Scientist: A loop methionine sits at the heart of this site on the polyhydroxyalkanoic acid system protein from Myxococcota, and our binder is a nanobody.

The target sequence is: MKTHKIPHDLDLDLAKLAARKAAEAYGERFAEYNYKANWVRDDRVELSFEVMGKRLDGAMTVKPRQLDLELDVPFMFRPFQSKAISLIEREALSWIEKARKGELS

The starting binder is: EVQLVESGGGLVQPGRSLTLSCAASGFAVRDVVSGWYRQAPGKQRELVAAIFRSIIDYADSVKGRFTISRDNAKNSIYLQMNSLRPEDTALYYCAAFFVDDFRRYWGQGTQVTVSS

How do they meet?

Colleague: That methionine, target M52, is surrounded by binder V33, Y37, L47, A95, F97 and R104. Numbering is sequential along each chain, with no antibody scheme. All structures and binding effects here are computed estimates that await experimental confirmation.

Scientist: What happens with binder substitutions I51M and V99N?

Colleague: Predicted affinity decreases. V99 in CDR3 rests against target F77 and F80, while I51 in CDR2 only grazes target M76. A polar amide may suit those rings poorly, but the variant has no reliable pose, and either change could be responsible.

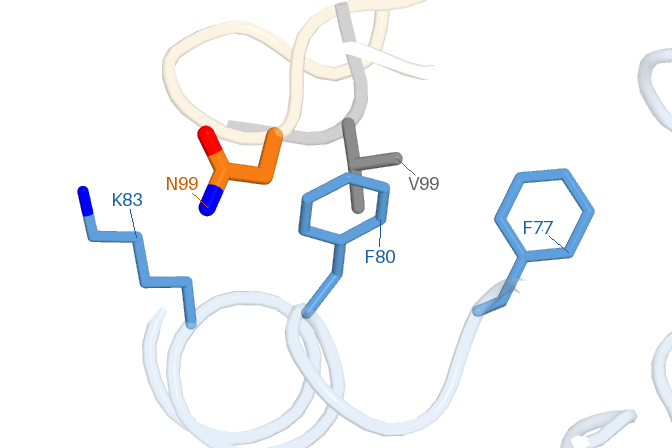
V99N is shown with target F77, F80 and K83, with the old side chain gray, the new one orange and target residues blue. Throughout, dashed lines are the polar contacts of just the one model drawn; the text goes by what most predictions agree on, which may be fewer bonds.

Scientist: Back on the starting design, what about F102H and R103L in CDR3?

Colleague: They are predicted to be very harmful. Binder F102 lies against target F30, A84 and L87, and its backbone hydrogen-bonds to target Y33, which R103 only brushes. Histidine may be too polar for that patch, though the new contacts are uncertain.

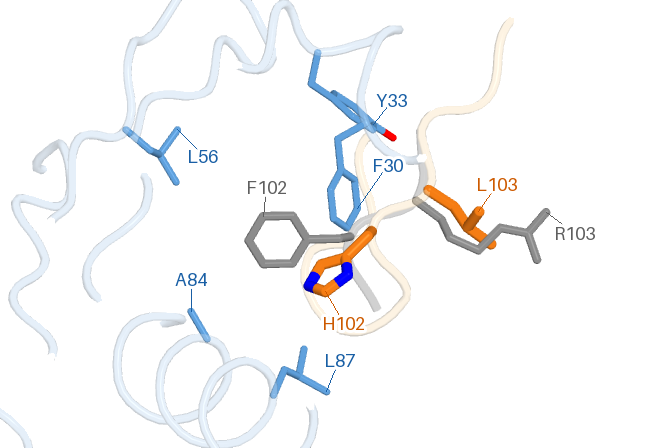
F102H and R103L appear with target F30, Y33, L56, A84 and L87.

Scientist: And F52R with V99I?

Colleague: That pair is computed to be unfavorable. Binder F52 in CDR2 covers target M76, P79 and F80. Arginine would bring charge to a nonpolar surface, and isoleucine would add bulk beside target F77 and F80. Without a dependable pose, both explanations are tentative.

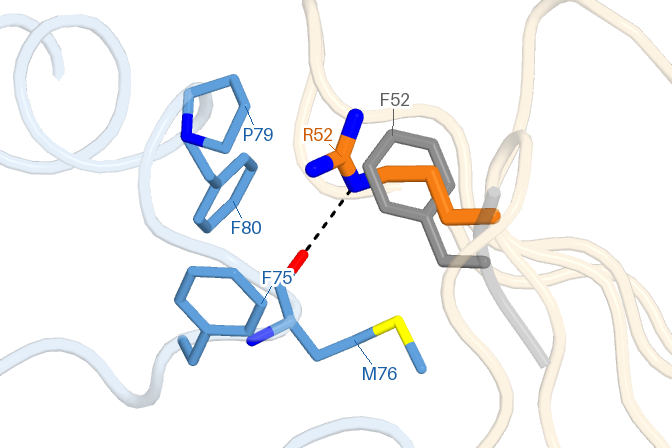
F52R is drawn beside target F75, M76, P79 and F80.

Scientist: The next step combines V33Q, S34V and R103M.

Colleague: Predicted affinity decreases sharply. V33 in CDR1 nestles among target M52, M76 and F77, whereas S34 and R103 make only glancing contact. I suspect the longer, polar glutamine fits badly, but the variant cannot be placed with confidence.

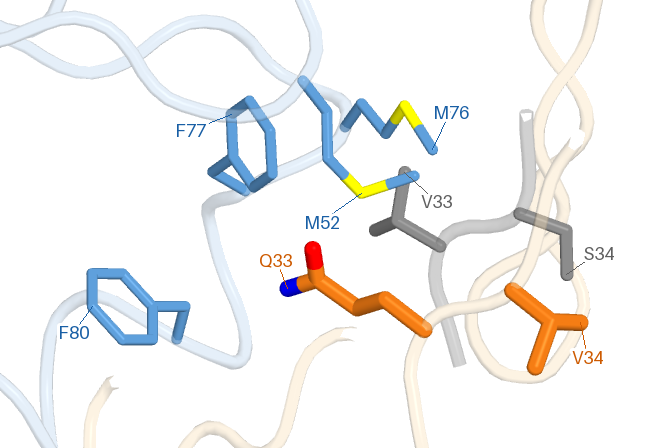
V33Q and S34V are shown with target M52, M76, F77 and F80.

Scientist: How do A50F and F102L fare?

Colleague: They are computed to be strongly unfavorable. A50 in CDR2 just reaches target M52 and M76, so a ring might crowd them, while leucine would reshape the contact with target F30. No trustworthy pose separates these possibilities.

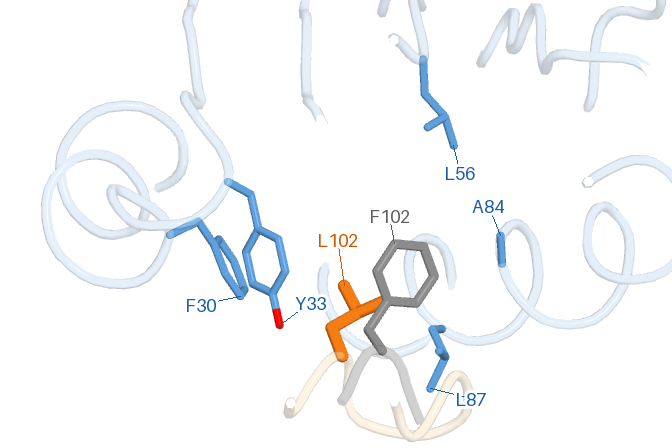
F102L appears among target F30, Y33, L56, A84 and L87.

Scientist: What about F97L, D100S and F102P, all in CDR3?

Colleague: This step is predicted to be very harmful. Binder F97 spans target Y33, V51, M52 and F77, and D100 meets target K83. With F102 also replaced, much of the loop's contact surface changes at once, and no clear binding arrangement emerges.

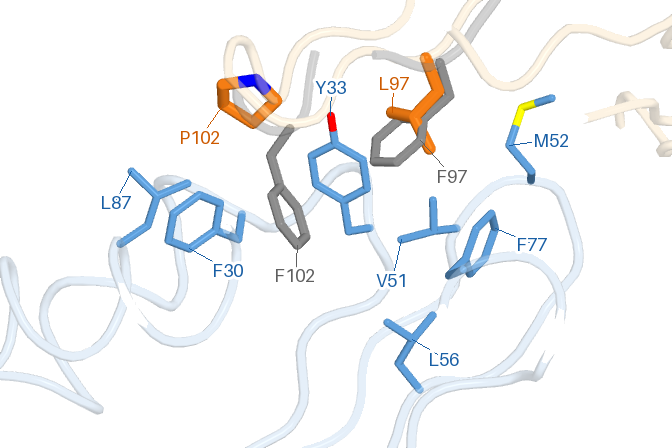
F97L and F102P are drawn with target F30, Y33, V51, M52, L56, F77 and L87.

Scientist: And A50G, I55L and D100F?

Colleague: Predicted affinity decreases, so the start remains the best design so far. I55 in CDR2 leans on target F75 and M76. Leucine changes its shape, glycine may loosen the backbone, and phenylalanine removes a charge near target K83. The variant's pose is too uncertain to assign blame.

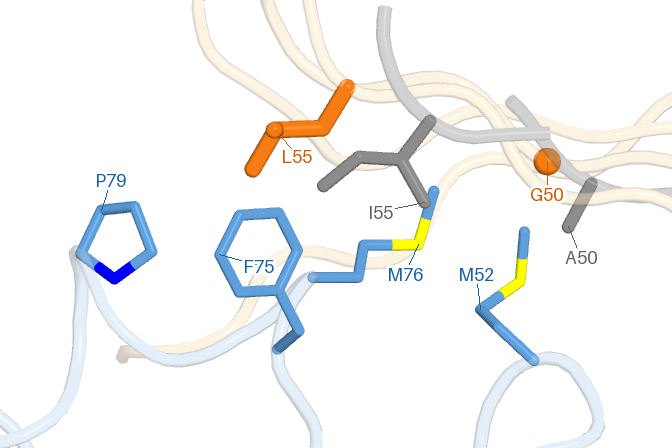
I55L and A50G are shown near target M52, F75, M76 and P79.

Scientist: What does D57N do alone?

Colleague: Predicted affinity increases greatly, making this the best design so far. D57 in CDR2 forms a salt bridge with target K54. Asparagine gives that up but stays against the lysine, and binder A50 now settles onto target M52. Perhaps a neutral amide is easier to shield from water here than a carboxylate, outweighing the lost bridge.

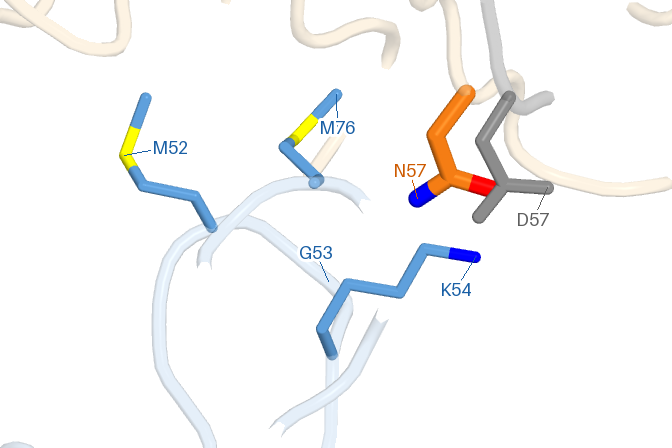
D57N appears with target M52, G53, K54 and M76.

Scientist: Carrying N57 forward, what about I55L and V99S?

Colleague: Together they are computed to be highly unfavorable, and the binder adopts a different pose. Position 55 moves from target F75 and M76 to F80, while position 99 moves from target F80 to M76. The original hydrophobic pair may help set the orientation.

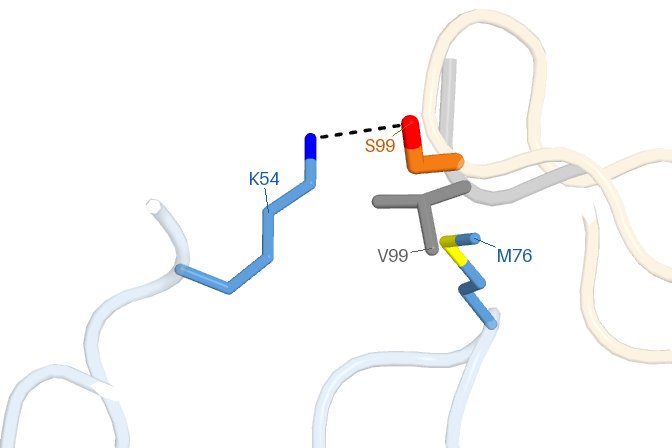
V99S is shown with target K54 and M76, with the old binder laid onto the new pose.

Scientist: And F102P by itself?

Colleague: It is predicted to be very harmful. In the best design so far, F102 contacts target F30, Y33 and F49 and keeps its backbone hydrogen bond to Y33. Proline restricts the backbone and lacks an amide hydrogen, which plausibly disrupts that arrangement, although no reliable pose confirms it.

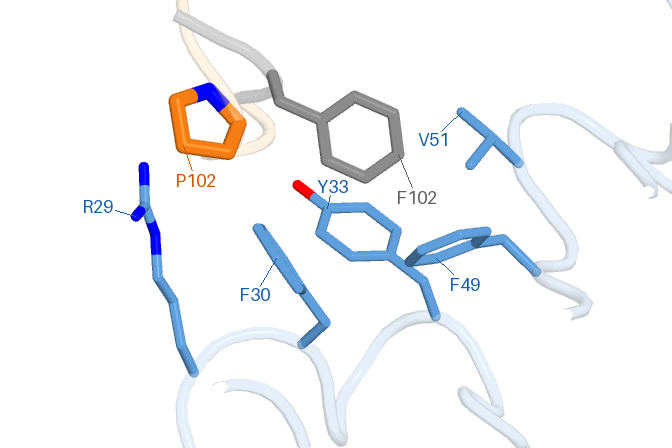
F102P is shown with target R29, F30, Y33, F49 and V51, with the variant laid onto the earlier design's pose.

Scientist: Next come I55S and I56T in CDR2.

Colleague: These are predicted to be helpful, and both are kept. Serine still meets target F75 and M76, and threonine, like its predecessor, only skims M76. Binder N57 gains a hydrogen bond to the backbone of target M52, so the smaller side chains may let the loop sit better.

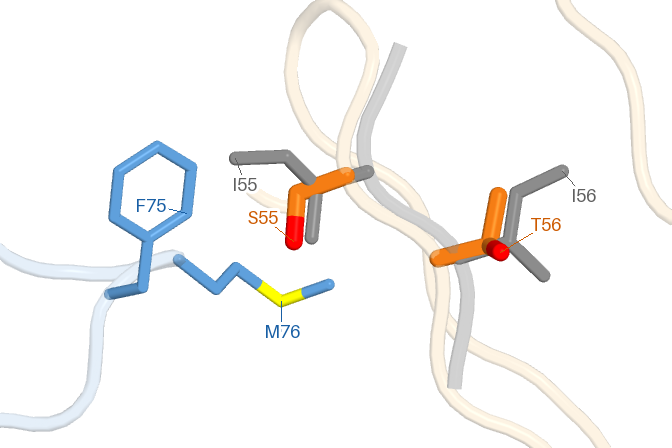
I55S and I56T are drawn beside target F75 and M76.

Scientist: What follows from I51L, V99M and F102L?

Colleague: Predicted affinity decreases steeply. Binder L102 keeps the backbone bond and target F30, but trades packing against target Y33, F49 and V51 for L87. M99 retains target F80 and loses K83, while position 51 stays marginal. Binder A50 and R104 also lose contact with target M76 and M52, respectively, so the cost may be spread out.

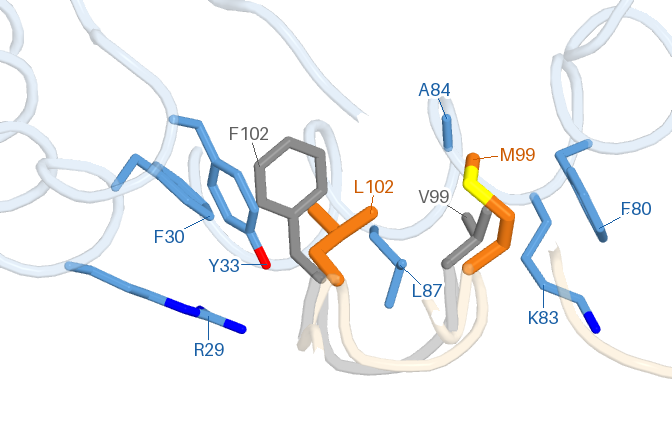
F102L and V99M appear with target R29, F30, Y33, F80, K83, A84 and L87.

Scientist: How about V32H and S34T in CDR1, with T56R?

Colleague: The trio is computed to be favorable and gives the best design so far. H32 brushes target F80, where valine has no steady contact, and positions 34 and 56 remain peripheral. Binder V33 gains contact with target M76, and R104 hydrogen-bonds to the backbone of target E32. The benefit may be indirect, and no single substitution can claim it.

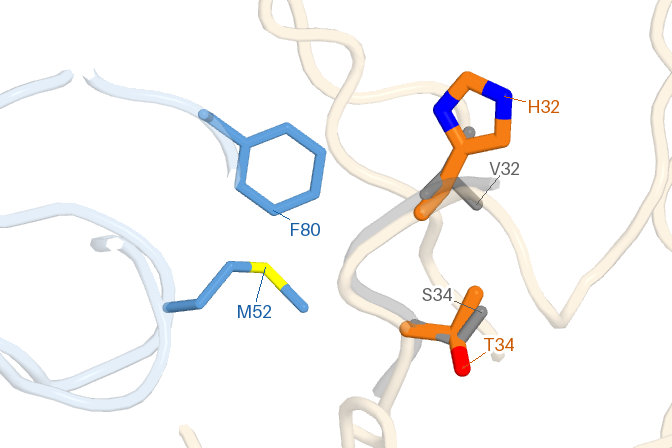
S34T and V32H are shown with target M52 and F80.

Scientist: On that design, what do F52L, S55W and D101Y do?

Colleague: They are predicted to be very harmful. Binder position 52 shifts from target P79 and F80 to M76, F77 and F80. W55 stays on target M76, and Y101 loses a faint contact with target R29. Binder V33 lets go of target M76 and F80, and L47 of target G53, so tryptophan's bulk may be displacing neighbors.

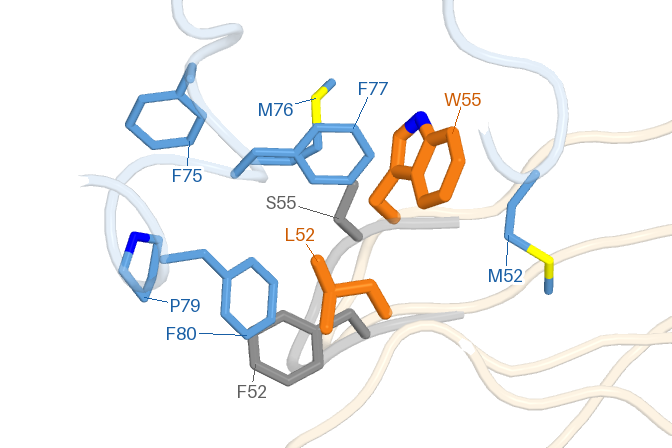
F52L and S55W are drawn with target M52, F75, M76, F77, P79 and F80.

Scientist: And F52V, R53W and D101W?

Colleague: Predicted affinity decreases. Binder F52 and R53 both touch target P79, but valine turns to target M76 and F80, and W53 finds no steady partner. W101 merely grazes the target. Despite some new contacts elsewhere, N57 loses its hydrogen bond and F97 leaves target Y33, which may explain the decline.

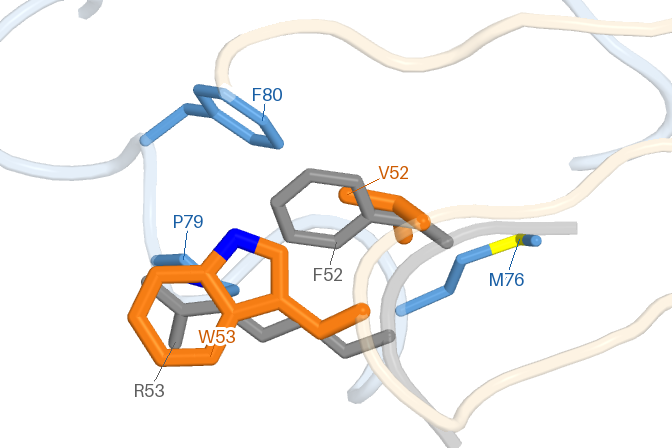
F52V and R53W appear beside target M76, P79 and F80.

Scientist: What about F52L with F102V?

Colleague: The pair is predicted to be harmless, with no real gain, so it is not kept. L52 preserves contact with target P79 and F80 and adds M76. V102 stops packing against target Y33 but retains the backbone bond to it, along with target F30 and F49. Apparently neither position strictly needs a ring.

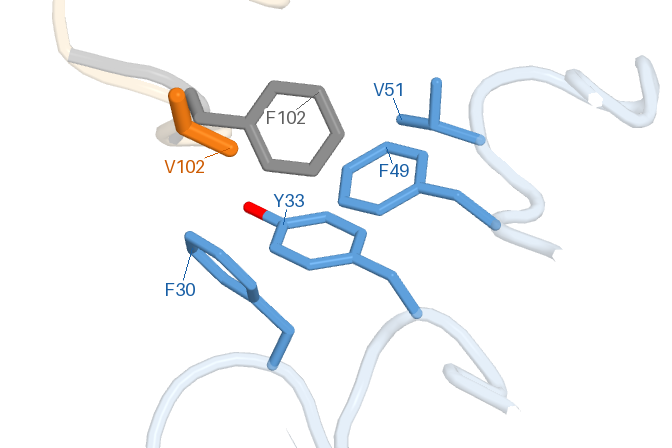
F102V is shown with target F30, Y33, F49 and V51.

Scientist: Which design comes out best overall?

Colleague: The one carrying V32H, S34T, I55S, I56R and D57N, whose predicted affinity is far above the start's.

Its sequence is: EVQLVESGGGLVQPGRSLTLSCAASGFAVRDHVTGWYRQAPGKQRELVAAIFRSSRNYADSVKGRFTISRDNAKNSIYLQMNSLRPEDTALYYCAAFFVDDFRRYWGQGTQVTVSS

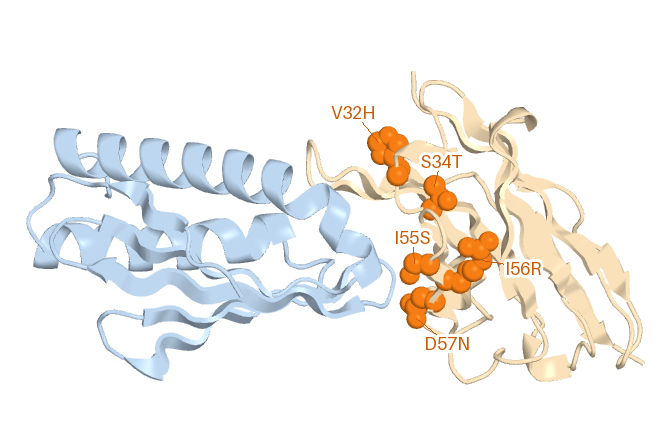
The final complex shows the target in pale blue and the binder in pale orange, with side chains that differ from the start as orange spheres.

Scientist: So what does this target want from a binder?

Colleague: The predictions favor a largely hydrophobic enclosure for target M52, built from binder V33, Y37, L47, A50 and F97. They favor nonpolar side chains at binder 52 and 99 against target F80, with phenylalanine or leucine at 52 and valine at 99. Binder 102 can be phenylalanine or, at least alongside L52, valine, covering target F30 and F49 while its backbone bonds to target Y33.

Around that core, the clearest preference is for neutral asparagine over aspartate at binder 57. Small serine is accommodated at 55, and binder D100 and R104 pair with target K83 and E32. The predictions argue against proline at 102. Less certainly, because those substitutions come in groups, they also disfavor histidine or leucine there, polar residues at 33 and 99, charge at 52, and large rings at 50 and 55.